# Fitting a helical minibinder to a YbaB/EbfC protein

The target was a YbaB/EbfC family nucleoid-associated protein from a Patescibacteria bacterium: MLGKLKDMAAMRKQANDMKKTLAEEKVTGEAYHGKVRITMNGNQEIEDIDIDVEVLSAENKDTLEQEIKNAFQNATKEIQKVMARKIQSGELSLPF

The starting design was a 79-residue minibinder: DDEEEDERERRRRRRDRRRSRREVRRKLIKIVRFLERLIRRLRKILDSDDELADEYREILELFEKRKRAIELILDHLAQ

Predicted complex (target, then binder):
């Protein structure tokens, strides 16, 4: 029991250290002429969604839904690019 | 002359960038392989109906998400 708890604690710490390192990097993906903005980190987690109120209407529902998907795709591509660039430059080191 | 020197420096920078990209890719592949081994071991522990299964499941999820994030970086580098 005690040995299992120590091993589990070490693995949890390792996973959380990796999560913390990846979370240090953040980008904002935009769509809808900048009226939809999604902030995403290196863990591919959304940290913020910001939508200008001027596009919040029933008439805009389908367009807004598509633009949110577009902003998410843009954020995803951008965080991958930034992470790769910073790992190449040595600005970011993964804990392994 | 100055133009010839500039072209040589541009070629050197391109070669260095390609070498660095391959090195980063190799490092990330090694990390992914390491995570795959950990995930396989954790799945075996979970199959044993261990009394700590909920805690191991949480750790498994953490490693799976980290592996996926790194795989997406590799996809970008492979493009």
């Amino acid at each position: 029991m005690l040995g299992k708890l120590k091993d589990m604690a070490a693995m949890r710490k390792q996973a959380n250290d990796m999560k913390k390192t990846l979370a240090e990097e953040k980008v904002t993906g935009e769509a809808y002429h900048g009226k939809v903005r999604i902030t995403m980190n290196g863990n591919q987690e959304i940290e913020d969604i910001d939508i200008d109120v001027e596009v919040l209407s029933a008439e805009n529902k389908d367009t807004l839904e598509q633009e949110i998907k577009n902003a998410f795709q843009n954020a995803t591509k951008e965080i991958q690019k930034v992470m790769a660039r910073k790992i190449q430059s040595g600005e970011l080191s993964l804990p392994f | 002359d100055d133009e010839e020197e500039d072209e040589r420096e541009r070629r050197r920078r391109r070669r260095d960038r390609r070498r660095s990209r391959r090195e980063v890719r190799r490092k990330l592949i090694k990390i992914v392989r390491f995570l795959e081994r950990l995930i396989r071991r954790l799945r075996k522990i979970l199959d044993s109906d261990d009394e700590l299964a909920d805690e191991y499941r949480e750790i498994l999820e953490l490693f799976e998400k980290r592996k996926r994030a790194i795989e997406l970086i590799l996809d970008h580098l492979a493009q």

Every structure and outcome here was predicted by computer, and none was measured in a lab.

The site was rich in methionine. The target's N-terminal helix presented a greasy stripe of L5, M8, M11, A15 and M18, bordered by polar Q14 and positively charged K4, R12 and K19. The surface continued across target N43 and Q44 to a helical stretch from Q80 to Q88 and a tail carrying L94 and F96.

The binder had two helices joined by a loop. Its loop and helix 2 followed the stripe, with the far end of helix 2 reaching target Q80 to A84, while helix 1 covered the target's C-terminal end. Each mutant was built on the best design so far, called the template. Below, target residues are marked as such, and all others belong to the binder.

## Helix 2 along the target's N-terminal helix

The first mutant was E55K/L62F. In the starting design, E55 rested against target M8 and L62 against target A15. With E55K/L62F, the binder was predicted to hold the target far less firmly, and the template stayed unchanged.

No reliable bound arrangement emerged, so there were no new contacts to inspect. Phenylalanine may have been too bulky for the space over target A15, and lysine may have been repelled by target R12.

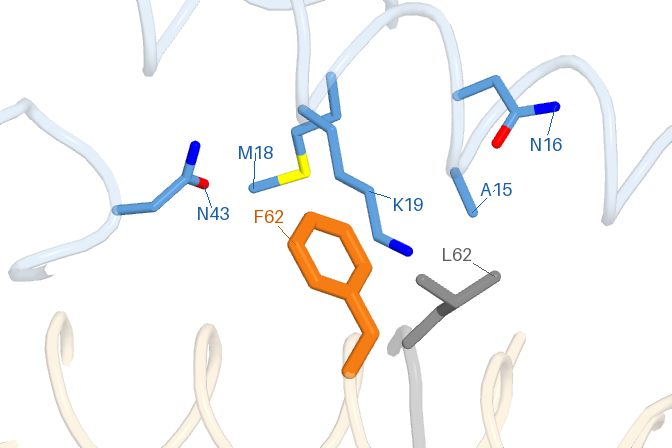
L62F is shown near target A15, N16, M18 and K19, with the old side chain in gray, the new one in orange and target residues in blue. These views use one predicted model apiece and draw its polar contacts as dashes; only those that persist from model to model count as bonds in the text.

E55R/E58D replaced the same glutamate beside target M8 and shortened E58, which formed a salt bridge with target R12. This mutant was predicted to bind less strongly than the template and was set aside.

D58 kept the salt bridge, and R55 made a backbone hydrogen bond with target R12. Nearby, L42 gained target M8 and Y56 gained target R12, but L52 lost target L5. Extra positive charge beside a basic helix is a plausible cost, though the shorter acid could also have contributed.

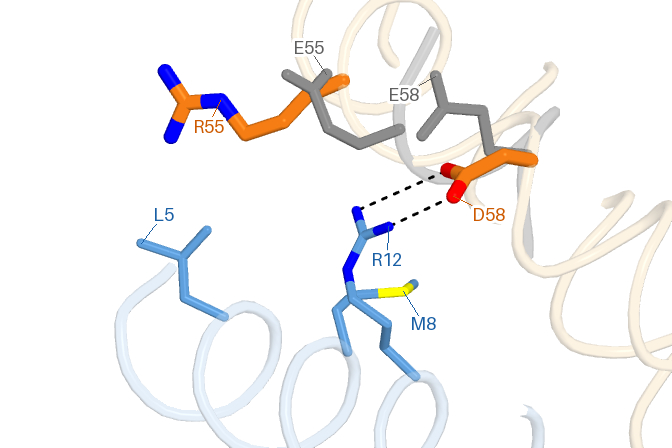
E55R and E58D are shown with target L5, M8 and R12.

Further along, R66L/A69E changed an arginine that lay across target M18 and K19 and hydrogen-bonded to target N43, together with an alanine that touched the same asparagine. The pair greatly worsened modelled binding and was dropped.

The binder could not be placed with confidence. A charged glutamate may not have fitted where alanine had, or leucine may have been a poor replacement for a polar side chain at 66.

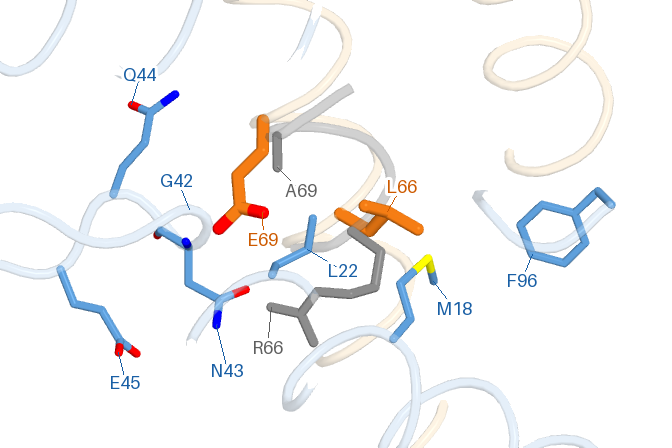
R66L and A69E are shown among target M18, L22, N43, Q44 and F96.

## The binder's loop and the start of helix 2

L52A/L77I altered opposite ends of the interface. In the loop, L52 nestled against target L5 and M8, while L77 met target A84. With these substitutions, the binder was expected to hold the target less firmly, and neither was kept.

I77 still met target A84, but A52 only grazed target M8. Contacts appeared elsewhere, including a salt bridge from R41 to target D7, while L72 lost target Q80. The simplest inference is that alanine was too small to cover the hydrophobic patch.

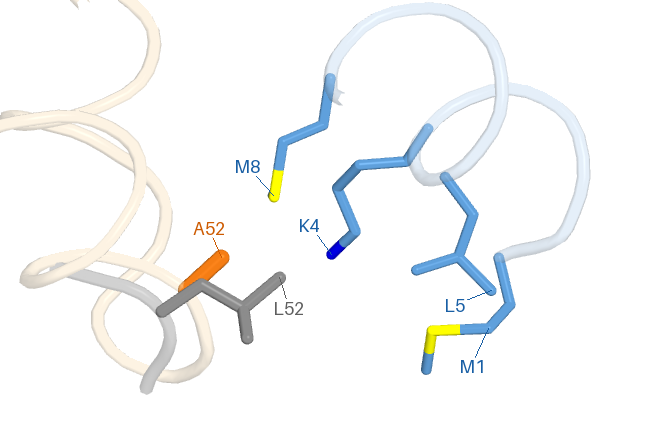
L52A is shown beside target M1, K4, L5 and M8.

R21T/L52I exchanged that leucine on target L5 and M8 for its isomer and replaced R21, which only brushed target Q88. The mutant's computed binding was far weaker than the template's, so it was discarded.

T21 gained a hydrogen bond to target Q88, but I52 scarcely reached target M8. F34 also lost target Q14, and L35 traded target M18 for target F96. Isoleucine branches closer to the backbone than leucine, so shape may matter at 52 as much as greasiness, although the substitution was never tested alone.

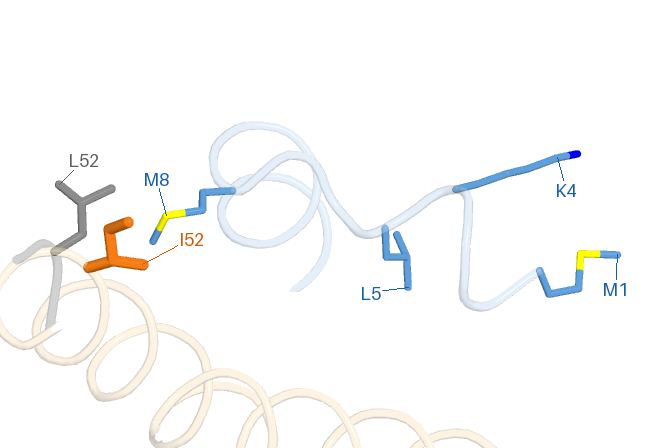
L52I is shown with target M1, K4, L5 and M8.

Next came E55Y/I59S. E55 touched target M8, and I59 sat among target M8, M11 and R12. Together, these substitutions left predicted binding about the same, and the starting design remained the template.

Both new residues lay against target M8 and R12 and hydrogen-bonded with that arginine, Y55 through a backbone bond. Target M11 lost S59 and L42 as neighbors but gained F34 and L38. The tyrosine ring and new polar contacts may have offset the smaller side chain at 59.

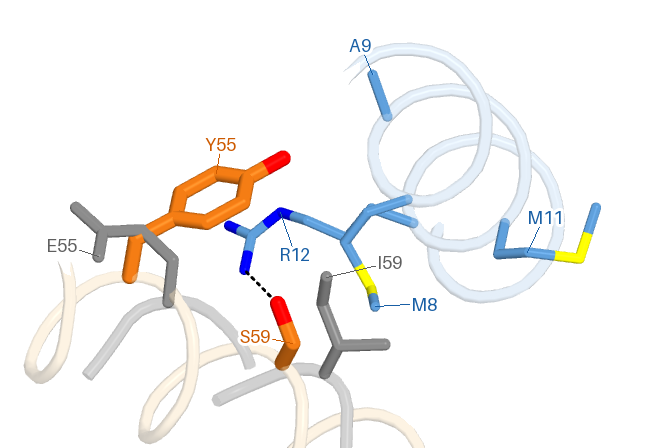
E55Y and I59S are shown facing target M8, A9, M11 and R12.

E51M/E55L put hydrophobic residues in place of two glutamates, which touched target M1 and M8 respectively. With this pair, the modelled binder held the target less firmly, and the template stood.

M51 and L55 kept the same partners without adding any, while F34 lost target Q14 and L35 moved from target M18 to target F96. Removing two negative charges may have weakened attraction to the target's basic helix, with little new packing in return.

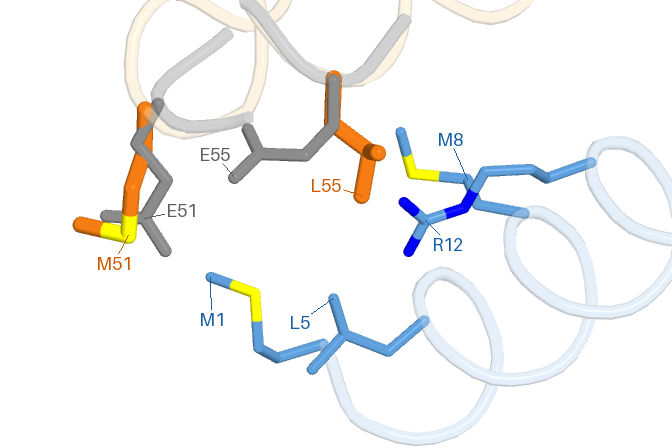
E51M and E55L are shown alongside target M1, L5, M8 and R12.

## The polar rim and the middle of helix 2

R17D/L72S changed two residues facing glutamines. R17 made only glancing contact with target Q88, and L72 leaned on target Q44 and Q80. The mutant was predicted to bind about as strongly as the template and was not adopted.

D17 hydrogen-bonded to target Q88, and S72 to target Q44 and Q80. At this polar rim, hydrogen bonds seemed a roughly even trade for packing, perhaps because water can satisfy the same groups.

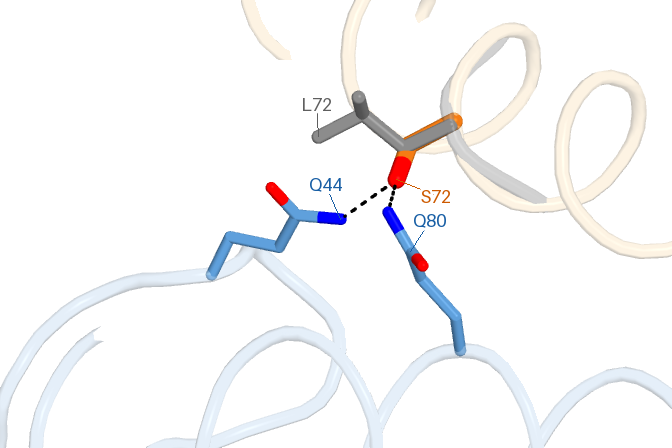
L72S is shown with target Q44 and Q80.

Y56Q/F63E replaced two aromatic residues on the stripe, where Y56 covered target M8 and M11 and F63 covered target M11 and A15. This combination made computed binding much worse and went no further.

The prediction gave no dependable complex. Methionine packs well against aromatic rings, so exchanging both rings for an amide and an acid probably removed important hydrophobic contact.

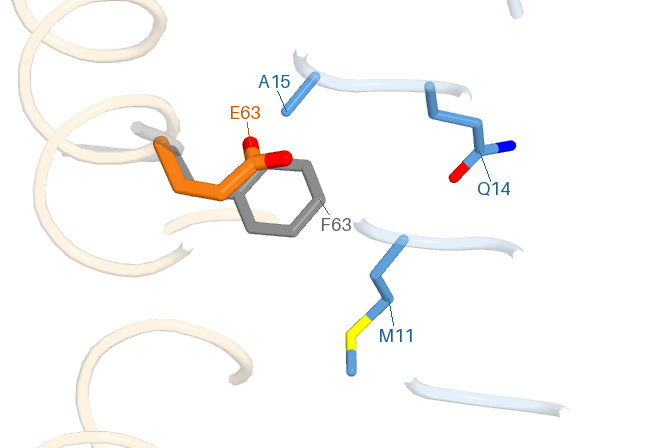
F63E is shown next to target M11, Q14 and A15.

F63Y/R66N added a hydroxyl to the ring over target M11 and A15 and shortened the residue that reached target M18, K19 and N43. With F63Y/R66N, the binder was predicted to hold the target more firmly, and this mutant became the template.

Y63 preserved the ring's packing and added hydrogen bonds to target Q14 and the backbone of target M11. N66 touched only target M18, while F34 lost target Q14 and L35 lost target M18. Tyrosine plausibly suited a spot where the greasy stripe meets a polar edge. Removing a positive charge near target K19 may also have helped.

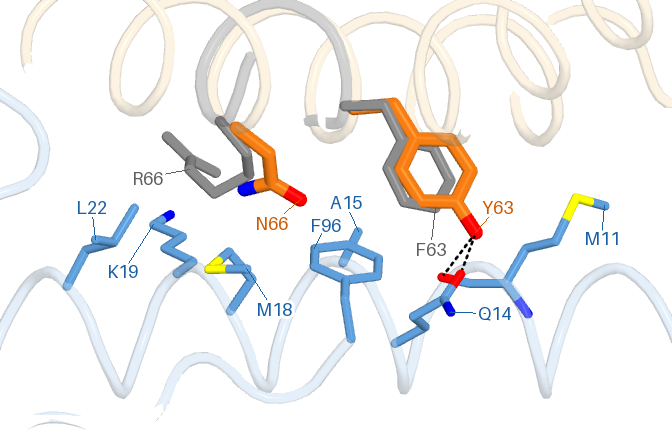
F63Y and R66N are shown against target M11, Q14, A15, M18 and K19.

On the new template, I59N/L62F changed the isoleucine among target M8, M11 and R12 and the leucine on target A15. The mutant was expected to bind far less strongly than the template and was rejected.

No trustworthy placement was found. Both mutants containing L62F ended this way, which casts suspicion on the larger ring without isolating it. Asparagine may have added to the cost, although polar serine had been tolerated at 59 alongside Y55.

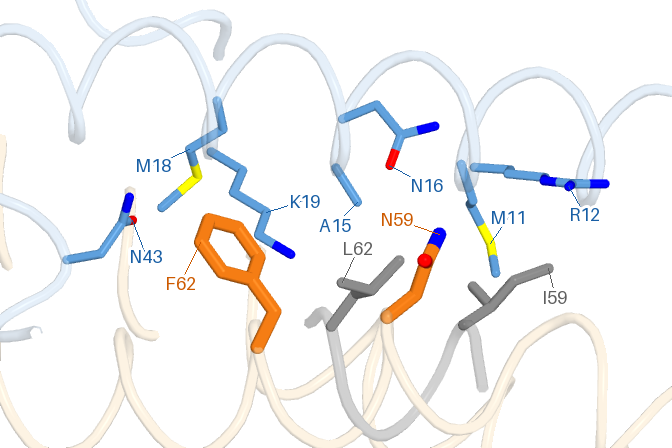
I59N and L62F are shown near target M11, R12, A15, N16 and K19.

## Helix 1 and the target's C-terminal end

In R17E/F34M, the old arginine skimmed target Q88 and the old phenylalanine lay against target F96. These substitutions left modelled binding essentially alone and were not carried forward.

E17 remained at the fringe of target Q88, M34 kept the contact with target F96, and I70 picked up target M18. Position 34 apparently did not need an aromatic ring.

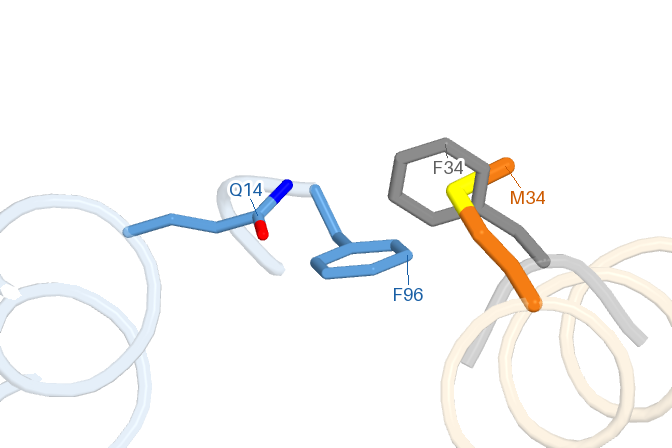
F34M is shown with target Q14 and F96.

R17F/L28I changed two marginal contacts, R17 with target Q88 and L28 with target I87 and L94. With this pair, the binder's predicted hold was less firm, so the template was retained.

F17 lay against target Q88 and made a backbone hydrogen bond with it, while I28 only grazed target I87. K65 gained a salt bridge to target E45, and N66 a hydrogen bond to the backbone of target A15. These contacts do not explain the decline.

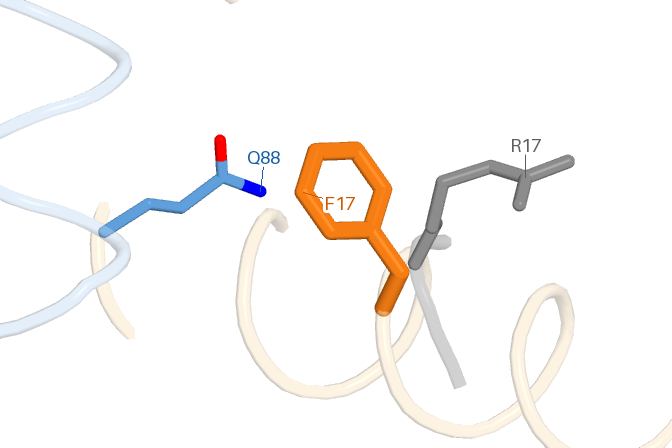
R17F is shown beside target Q88.

I31L/F34L placed two leucines by the target's tail, where I31 had touched target L94 and F96 and F34 had touched target F96. The mutant's computed binding was about as strong as the template's, and it was not kept.

Both leucines met target F96. Position 31 lost target L94, and Y63 lost its hydrogen bond to the backbone of target M11, suggesting that neither contact was essential.

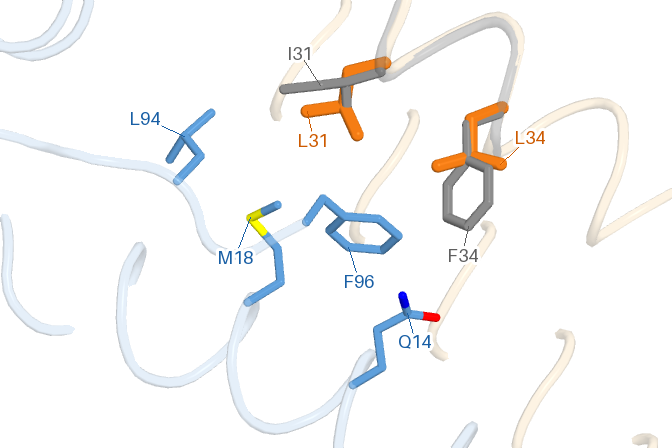
I31L and F34L are shown among target Q14, M18, L94 and F96.

F34K/I70V replaced the ring on target F96 and trimmed an isoleucine that lightly touched target M18 and L94. The pair improved predicted binding, and both substitutions joined the template.

K34 still rested on target F96, L38 now reached it too, and V70 only brushed target L94. Lysine's hydrocarbon stem can lie along a ring while its charged tip stays in water, which may suit an interface edge. The smaller valine might also have let the target's tail settle, so neither substitution can take sole credit.

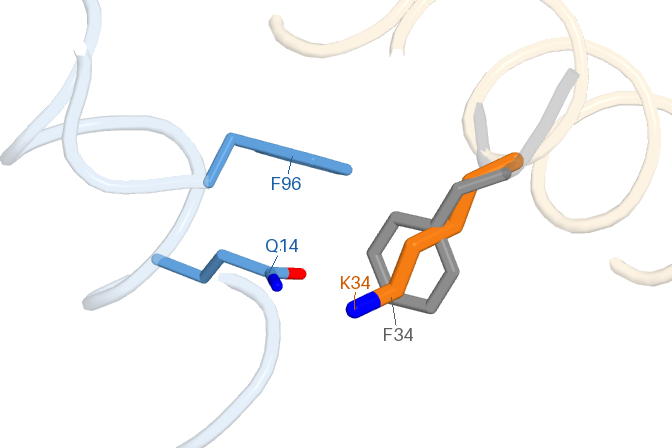
F34K is shown near target Q14 and F96.

## Opposite target Q14 and M18

Y63F/N66V changed the tyrosine that covered target M11 and A15 and hydrogen-bonded to target Q14, along with the asparagine on target M18. With Y63F/N66V, the binder was predicted to hold the target far less firmly, and both substitutions were discarded.

F63 lay against target M11, Q14 and A15 without the hydrogen bond, and V66 touched target M18, K19 and L22. S20 also gained a hydrogen bond to the backbone of target Q88. The missing hydroxyl may have outweighed these gains, or valine, which is hydrophobic and a modest helix former, may have suited position 66 poorly.

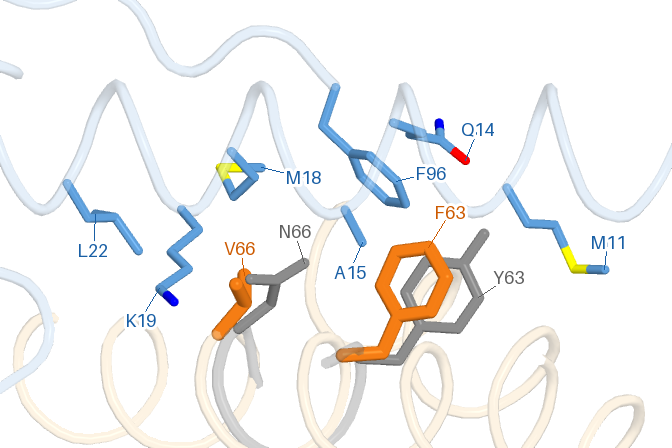
Y63F and N66V are shown facing target M11, Q14, A15, M18, K19 and L22.

## The whole interface

The best design carried F34K/F63Y/R66N/I70V. Its interface was confidently modelled, and its predicted binding was far better than the starting design's.

Final sequence: DDEEEDERERRRRRRDRRRSRREVRRKLIKIVRKLERLIRRLRKILDSDDELADEYREILELYEKNKRAVELILDHLAQ

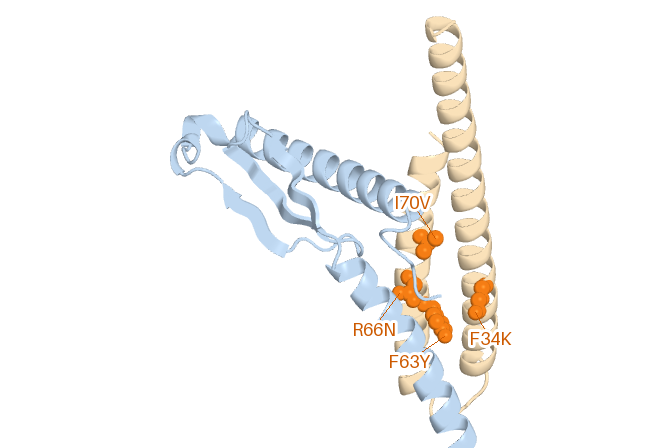
The final complex is shown with the target in pale blue, the binder in pale orange and the side chains of F34K, F63Y, R66N and I70V as orange spheres.

## What this target wants from a binder

The predictions favor well-fitted hydrophobic cover for the target's methionine stripe: leucine at 52 against target L5 and M8, an aromatic ring at 56 over target M8 and M11, and leucine at 62 on target A15. Isoleucine served at 59, though serine paired with Y55 did about as well. Beside target Q14 and M18, they favor tyrosine at 63, which both packs and hydrogen-bonds, together with a small, polar asparagine at 66.

At the target's C-terminal end, the modelled interface rested on I31, L35 and L38 around target F96, with V24, I73, H76 and L77 along the neighboring helix. Position 34 accepted several side chains, and lysine with valine at 70 fared best. Rim positions 17 and 72 tolerated polar replacements without benefit.

Because substitutions came in pairs, advice about any single position is an inference. Still, the predictions argue against shrinking or rebranching L52, placing phenylalanine at 62, stripping the rings from 56 and 63, or putting an aliphatic residue at 66 or glutamate at 69. They also disfavor a positive charge at 55, or the loss of both acids at 51 and 55, beside the target's basic helix.